Designing a minibinder against DNA endonuclease VII

The binder covers one face of a helix near the start of DNA endonuclease VII, together with the loops on either side. This surface mixes small and branched nonpolar side chains with glutamines and positively charged residues.

The target sequence is: MKLKNAQLAPIRIQMRAKQGGLCAVCQLPVPLDNAVLDHCHRHGALRGVLHRSCNSMLGVLENNRGRYGLGDDTQFSAFLTHAAAYIIRHKEPQTKFLHPTFLTEDEKRLKRNEKARKKRATSPAKVSK

The starting binder, 78 residues long, is: SKERDKNKREVVEDLIQVAKNAKKYPDLYDKDTAKTFFARFKSKDYIDFLKKKDKDLYKKFKKAAKDFFNRYREYENS

Predicted starting complex, target first:
């Protein structure tokens, strides 16, 4: 059944109540003033009520999945399923190794000092002839 | 927690509005939807919360539940 515009507010309340007041994606409380009615852009059916931010992030993921090589539904689903646990697990170091692009505080200080020295050496006022 | 209590009050307010909306928007309420809300209105968790924390809201919730059950009684046991 295709909804009329007047039915959008009451169906949003109905769906939030069915969801126990929780966002359908993150499962955390969603206040009504931040509750967005989500639908599938491929078939048009309503999916649930989300936080505005959750709805926006889901849209970014769905709209850009093909651009980043995740067009296959199996791989995209596996990525979404496992990404959170991966990120949480790595909040603490799991190895002793640091990537060479990561700079320690001492390395950042050395890089700033080298940049300042190089800038002084190439100053037009110092290179007068 | 105060955040959980706030969420429960908001869901109760939604359920009260659902009972009102059933009269104005009857085509949003089929048999499966009505059965879902029967379960919500009978929820021991919400009833115990309201009796303990907000007796005025409990009175409104009971009225809403009665109105909803009277409207959809035929679906309750299907």
């Amino acid at each position: 059944m295709k909804l009329k515009n007047a039915q959008l507010a009451p169906i949003r309340i109905q769906m939030r109540a069915k969801q126990g007041g929780l966002c359908a994606v993150c499962q955390l409380p969603v206040p009504l003033d931040n509750a967005v009615l989500d639908h599938c852009h491929r078939h048009g059916a309503l999916r649930g009520v989300l936080h505005r931010s959750c709805n926006s992030m889901l849209g970014v993921l769905e709209n850009n999945r093909g651009r980043y090589g995740l067009g296959d539904d199996t791989q995209f689903s596996a990525f979404l399923t496992h990404a959170a646990a991966y990120i949480i697990r790595h909040k603490e170091p799991q190895t002793k190794f640091l990537h060479p692009t990561f700079l320690t505080e001492d390395e950042k200080r050395l890089k700033r000092n080298e940049k300042a020295r190089k800038k002084r050496a190439t100053s037009p006022a110092k290179v007068s002839k | 927690s105060k955040e959980r209590d706030k969420n429960k009050r908001e869901v109760v307010e939604d359920l009260i509005q659902v009972a009102k909306n059933a009269k104005k928007y009857p085509d949003l309420y089929d048999k499966d939807t009505a059965k879902t809300f029967f379960a919500r209105f009978k929820s021991k968790d919400y009833i115990d919360f309201l009796k303990k924390k907000d007796k005025d809201l409990y009175k409104k919730f009971k009225k809403a539940a009665k109105d909803f059950f009277n409207r959809y009684r035929e679906y309750e046991n299907s």

All structures and effects here come from a structural model, so they are plausible predictions that no experiment has checked.

At the start, the binder's first helix runs along target Pro10, Ile13, Arg16 and Ala17 and reaches the target loop at Gly20. The binder loop that follows meets target Met1, Gln7, Ile11 and Gln14, and the second helix meets target Lys18. Each round edits the best binder so far, called the reference, and edits carry forward only when they improve on it.

Q: What happens when we change glutamate 3 to proline, glutamate 10 to proline and phenylalanine 37 to valine?

A: The modelled interaction gets weaker. Binder position 10 loses its salt bridge to target Arg16, and valine gives up the ring's contacts with target Gln14, Ala17 and Lys18. Prolines may also strain the first helix, but these causes cannot be separated.

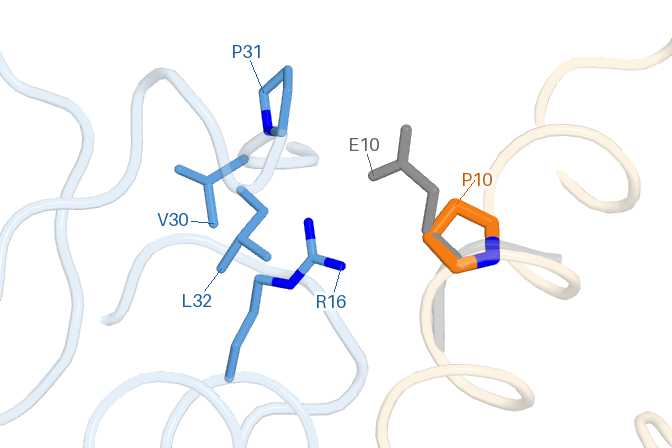
Glutamate 10 to proline, old side chain gray and new orange, with target Arg16, Val30, Pro31 and Leu32 in blue. These views use one predicted model apiece and draw its polar contacts as dashes; the discussion ignores those that don't recur across predictions.

Q: How about glutamate 10 to tryptophan with leucine 15 to isoleucine?

A: This scores below the reference. Tryptophan rests on target Pro29, Val30 and Pro31 but forfeits the bridge to Arg16, while binder position 15 only grazes target Ala17 either way. The added packing may be a poor trade for a charge pair.

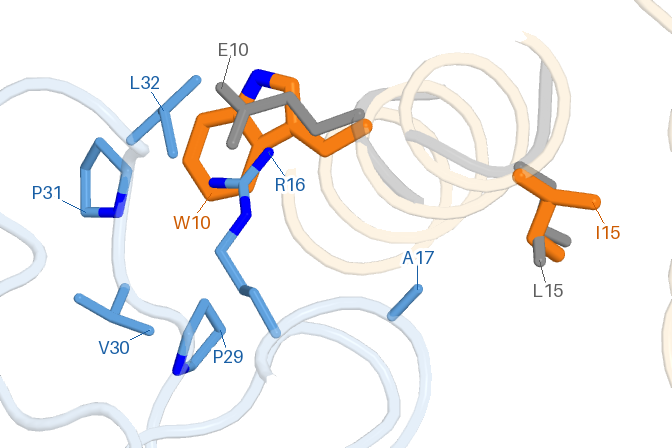
Glutamate 10 to tryptophan and leucine 15 to isoleucine, with target Arg16, Ala17 and Pro29 to Leu32.

Q: What follows from asparagine 7 to threonine, asparagine 21 to aspartate and lysine 55 to leucine?

A: Computed binding goes up, and all three edits enter the reference. The contacts do not explain why. Binder Thr7 only skims the target loop, where asparagine hydrogen-bonded to the Gly20 backbone and touched Pro29. Binder Asp21 stays on target Pro10, and the leucine, in the fourth helix, has no lasting contact.

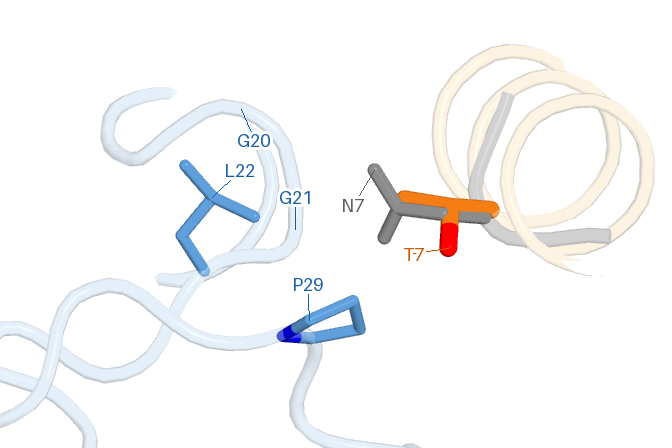
Asparagine 7 to threonine, with target Gly20, Gly21, Leu22 and Pro29.

Q: Suppose we try valine 11 to leucine, leucine 28 to proline and tyrosine 29 to arginine?

A: The modelled interface deteriorates sharply, and the binder cannot be placed reliably. In the reference, Val11 covers target Gly20, while binder Leu28 and Tyr29 lie against the target helix. Proline could disturb the backbone hydrogen bond from Leu28 to target Gln14, though any of the edits may contribute.

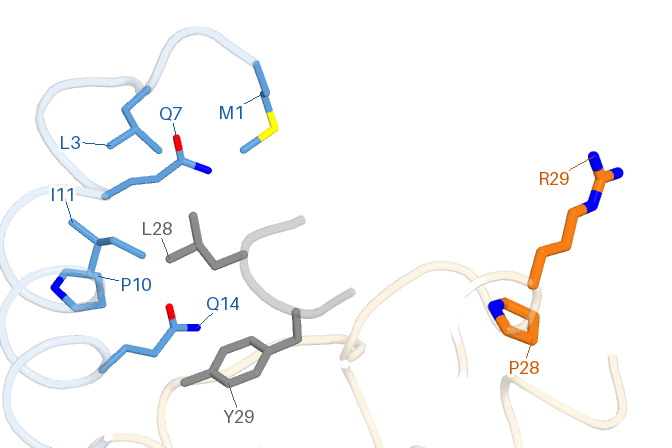
Leucine 28 to proline and tyrosine 29 to arginine, overlaid on the earlier pose, with target Gln7, Pro10, Ile11 and Gln14.

Q: And tyrosine 29 to phenylalanine alone?

A: It is predicted to impair binding. Tyrosine leans on target Gln14, whereas phenylalanine hardly reaches it. Only a hydroxyl is removed, so that group probably helps position the ring or its loop.

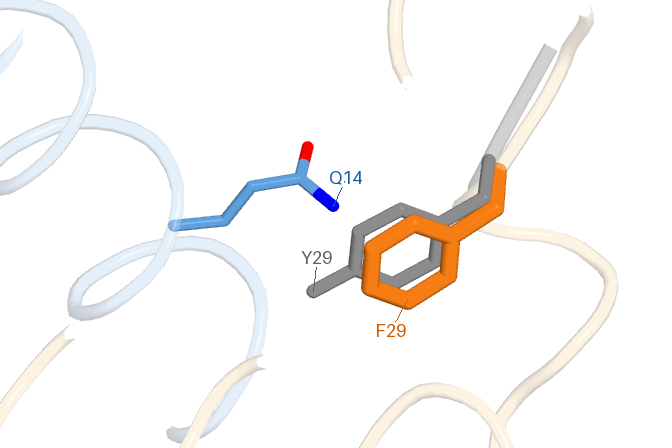
Tyrosine 29 to phenylalanine, with target Gln14.

Q: What about glutamate 3 to threonine, glutamine 17 to phenylalanine and tyrosine 46 to asparagine?

A: Computed binding goes far down, leaving no trustworthy arrangement. Of the original residues, only Gln17 sits firmly on the target, at Ile13. Binder Glu3 and Tyr46 merely brush target Pro29 and Gly20, although the tyrosine, in the third helix, might support the binder's fold.

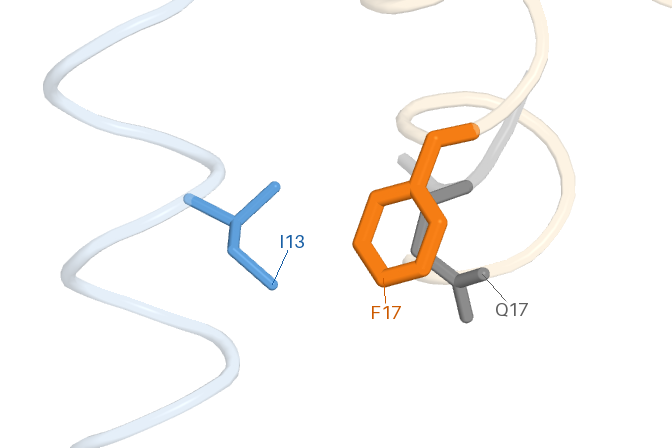
Glutamine 17 to phenylalanine, with target Ile13.

Q: How does the binder take glutamate 10 to tyrosine, valine 11 to tryptophan and aspartate 21 to phenylalanine?

A: It scores far below the reference, and its placement is uncertain. Tyrosine cannot keep the salt bridge to target Arg16, and tryptophan may crowd target Gly20. This round cannot tell us what phenylalanine does near target Pro10.

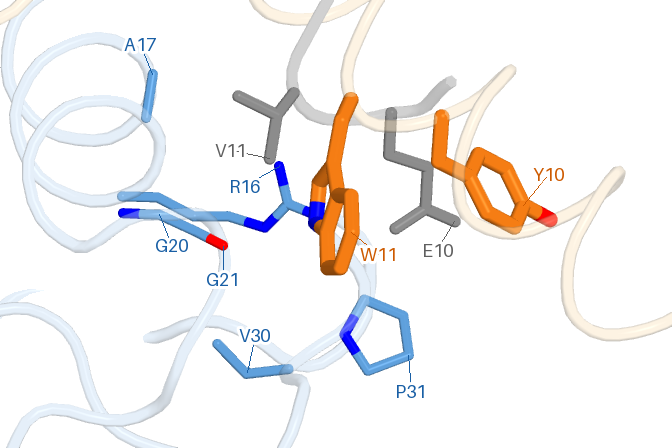
Valine 11 to tryptophan and glutamate 10 to tyrosine, with target Arg16, Ala17, Gly20 and Val30.

Q: What comes of aspartate 27 to glutamate with arginine 40 to leucine?

A: The modelled interaction gets stronger, and this becomes the reference. In the binder loop, Glu27 keeps its contact with target Met1 and adds a hydrogen bond to target Gln7, plausibly through its longer reach. Leucine drops arginine's hydrogen bond to the target Lys18 backbone. Packing also grows along the binder's first helix and shrinks at its Phe37, and neither edit can claim sole credit.

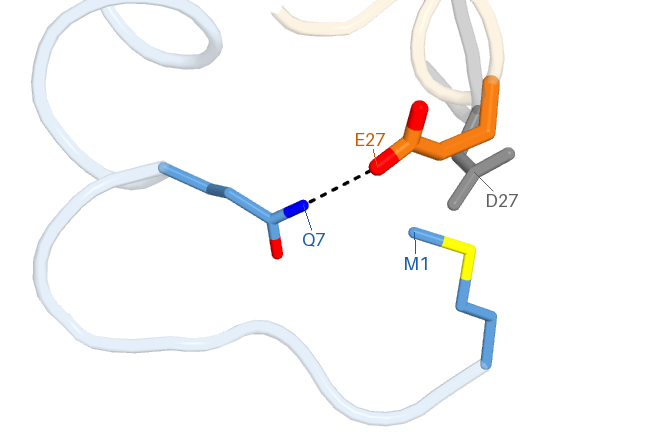
Aspartate 27 to glutamate, with target Met1 and Gln7.

Q: What does threonine 33 to aspartate do in the second helix?

A: Computed binding is about unchanged, so threonine stays. Aspartate trades threonine's hydrogen bond and packing with target Gln14 for a salt bridge to target Lys18, apparently an even exchange.

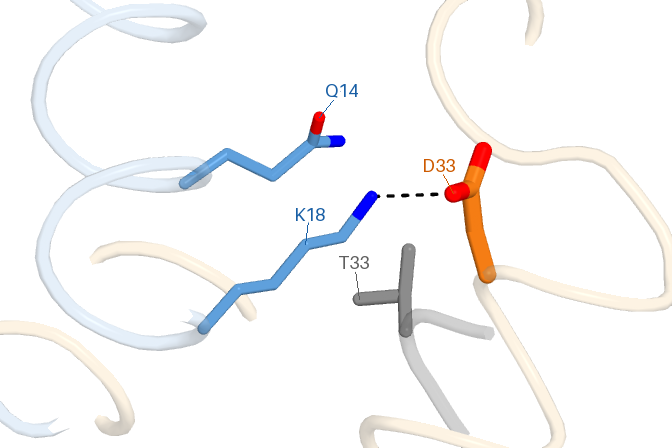
Threonine 33 to aspartate, with target Gln14 and Lys18.

Q: Suppose we combine glutamate 10 to leucine, glutamine 17 to lysine and glutamate 27 to asparagine?

A: The modelled interaction gets much weaker, with no dependable structure for the complex. The edits remove an acid from beside target Arg16, put a positive charge by target Ile13, and shorten the side chain that reached target Gln7. Each could matter.

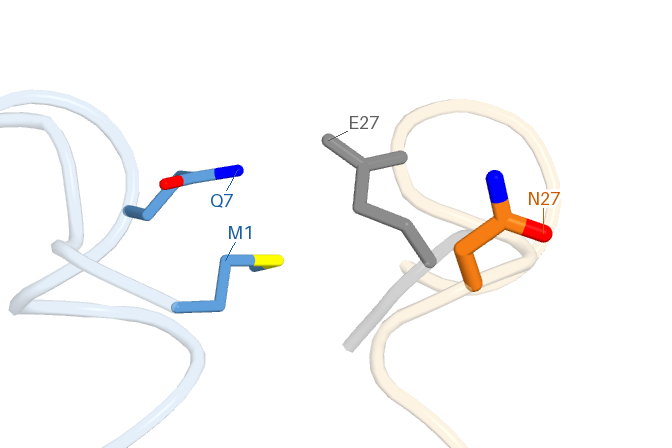
Glutamate 27 to asparagine, with target Met1 and Gln7.

Q: And aspartate 21 to glutamate alone?

A: The modelled interface deteriorates greatly. Both acids rest on target Pro10. Nearby, binder Leu28 shifts its packing from target Gln7 to Gln14, and binder Tyr29 loses its hold there. These modest changes do not readily explain so large a loss.

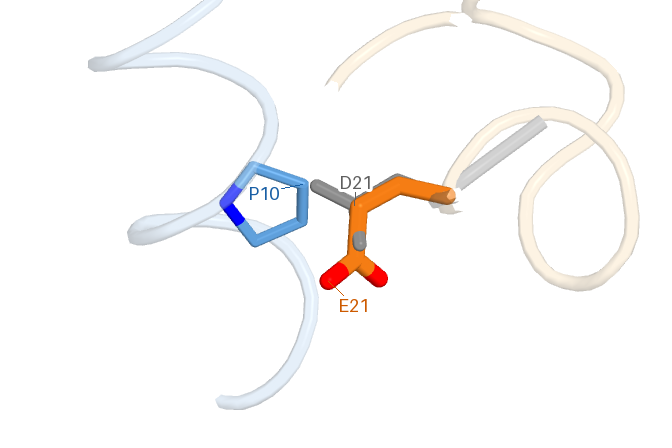
Aspartate 21 to glutamate, with target Pro10.

Q: What if aspartate 14 to alanine accompanies aspartate 21 to glutamate?

A: The pair scores far below the reference and finds no convincing position. Binder Asp14 had bridged to target Arg16 while lying against Ile13 and Ala17. Alanine cannot supply that charge, but the glutamate is already very costly alone, so alanine's share is unknown.

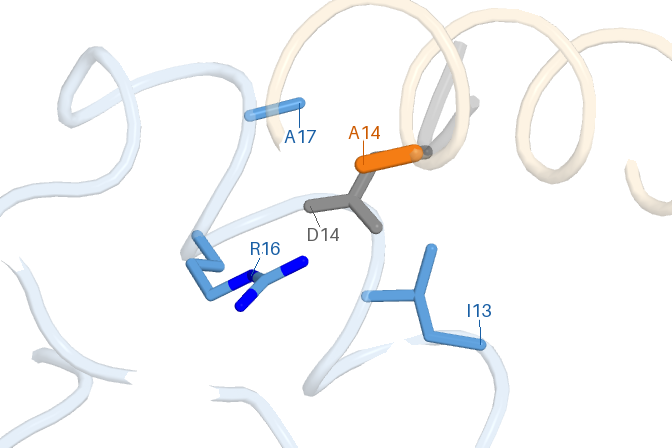
Aspartate 14 to alanine, overlaid on the earlier pose, with target Ile13, Arg16 and Ala17.

Q: How about aspartate 21 to asparagine, glutamate 27 to aspartate and threonine 36 to isoleucine?

A: Computed binding goes down. The first two edits restore starting residues, keeping contact with target Pro10 and Met1 but losing the hydrogen bond to target Gln7. Isoleucine meets target Lys18 more fully than threonine did, evidently without rescuing the combination.

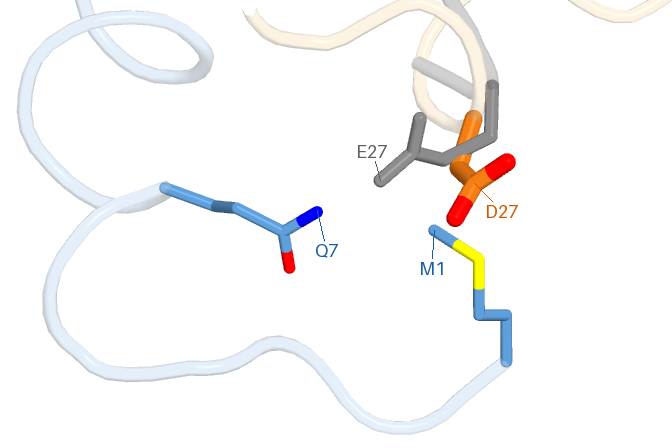
Glutamate 27 to aspartate, with target Met1 and Gln7.

Q: What follows from glutamine 17 to leucine with aspartate 32 to glutamine?

A: They are predicted to impair binding severely, and the new contacts cannot be read with confidence. Binder Gln17 lay on target Ile13, while binder Asp32 scarcely met target Lys18. Leucine seems a natural partner for isoleucine, so the old contacts offer no clear reason.

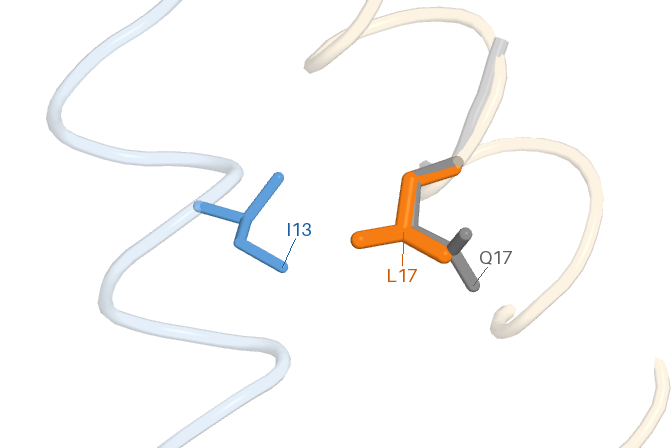
Glutamine 17 to leucine, overlaid on the earlier pose, with target Ile13.

Q: What about aspartate 21 to phenylalanine with aspartate 45 to glutamate?

A: This scores about level with the reference and is not kept. The ring covers target Ile13 as well as Pro10, while binder position 45 stays off the target. The binder loop's contacts shift as they did with glutamate at 21, so neither that shift nor bulk alone seems to explain the earlier loss.

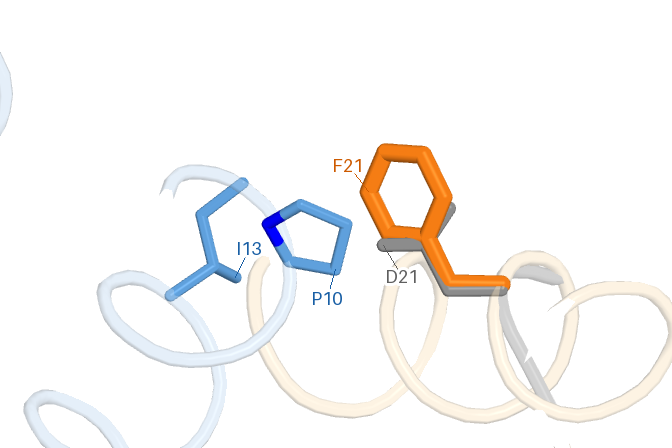
Aspartate 21 to phenylalanine, with target Pro10 and Ile13.

Q: What does valine 18 to serine do in the first helix?

A: The modelled interface improves, and serine joins the reference. Valine pressed on target Gln14, whereas serine only brushes it and Ile13. Binder Phe37 now settles on target Gln14 and Lys18, and binder Thr36 on that lysine, though binder Thr33 loses its hydrogen bond. A smaller side chain may let the second helix fit more closely.

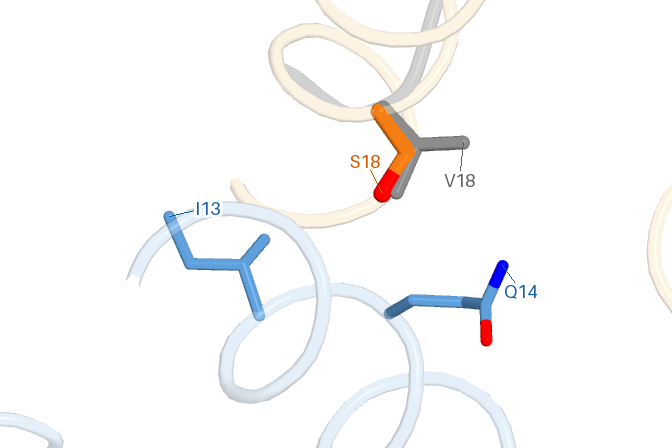
Valine 18 to serine, with target Ile13 and Gln14.

Q: Suppose we try aspartate 14 to asparagine, glutamate 27 to glutamine and phenylalanine 37 to valine?

A: Computed binding goes down steeply, and no reliable placement emerges. The amides keep roughly the acids' shapes but remove the charges facing target Arg16 and Gln7, and valine lacks the ring that covered target Gln14 and Lys18. Lost charge and lost packing are both plausible causes.

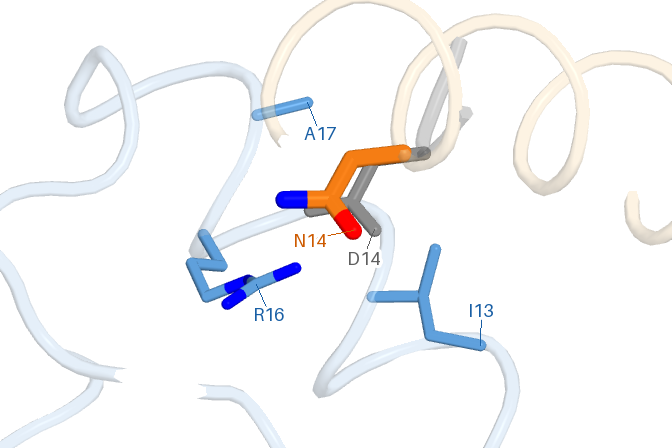
Aspartate 14 to asparagine, overlaid on the earlier pose, with target Ile13, Arg16 and Ala17.

Q: What comes of threonine 7 to valine with serine 18 to threonine?

A: The modelled interaction gets far weaker. Valine keeps target Gly21 and adds Pro29 and Pro31, while binder position 18 still makes only glancing contact. However, binder Val11 leaves target Gly20, and binder Asp14 leaves target Ala17. New contacts at the edge may come at the expense of the central fit.

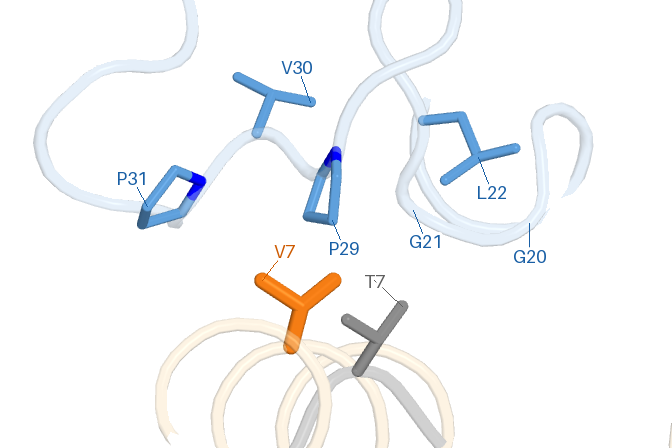
Threonine 7 to valine, with target Gly20, Gly21, Pro29 and Pro31.

The best design is therefore the reference from the valine 18 to serine round, carrying Thr7, Ser18, Asp21, Glu27, Leu40 and Leu55. It scores far above the start, and its interface is predicted with confidence.

Its sequence is: SKERDKTKREVVEDLIQSAKDAKKYPELYDKDTAKTFFALFKSKDYIDFLKKKDLDLYKKFKKAAKDFFNRYREYENS

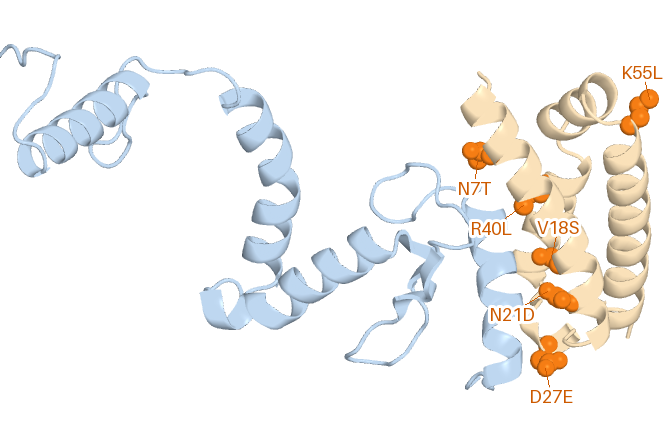
The whole final complex, target pale blue and binder pale orange, with side chains that differ from the start as orange spheres.

What, then, does this target want? Along the binder's first helix, the predictions favor acids at 10 and 14 facing target Arg16, although neither is tested alone. Binder Val11, Leu15 and Gln17 cover target Gly20, Ala17 and Ile13, respectively. A small serine is preferred to valine at 18, and position 21 accepts aspartate, and apparently phenylalanine, but not glutamate.

In the binder loop, the predictions favor Glu27 reaching target Gln7, Leu28 offering a backbone hydrogen bond to target Gln14, and Tyr29 with its hydroxyl. From the second helix, Thr33, Thr36 and aromatic Phe37 together cover target Gln14 and Lys18. The predictions argue against neutralizing the acids, adding prolines at the interface, or seeking extra nonpolar contact with the target loop at the cost of the fit along its helix.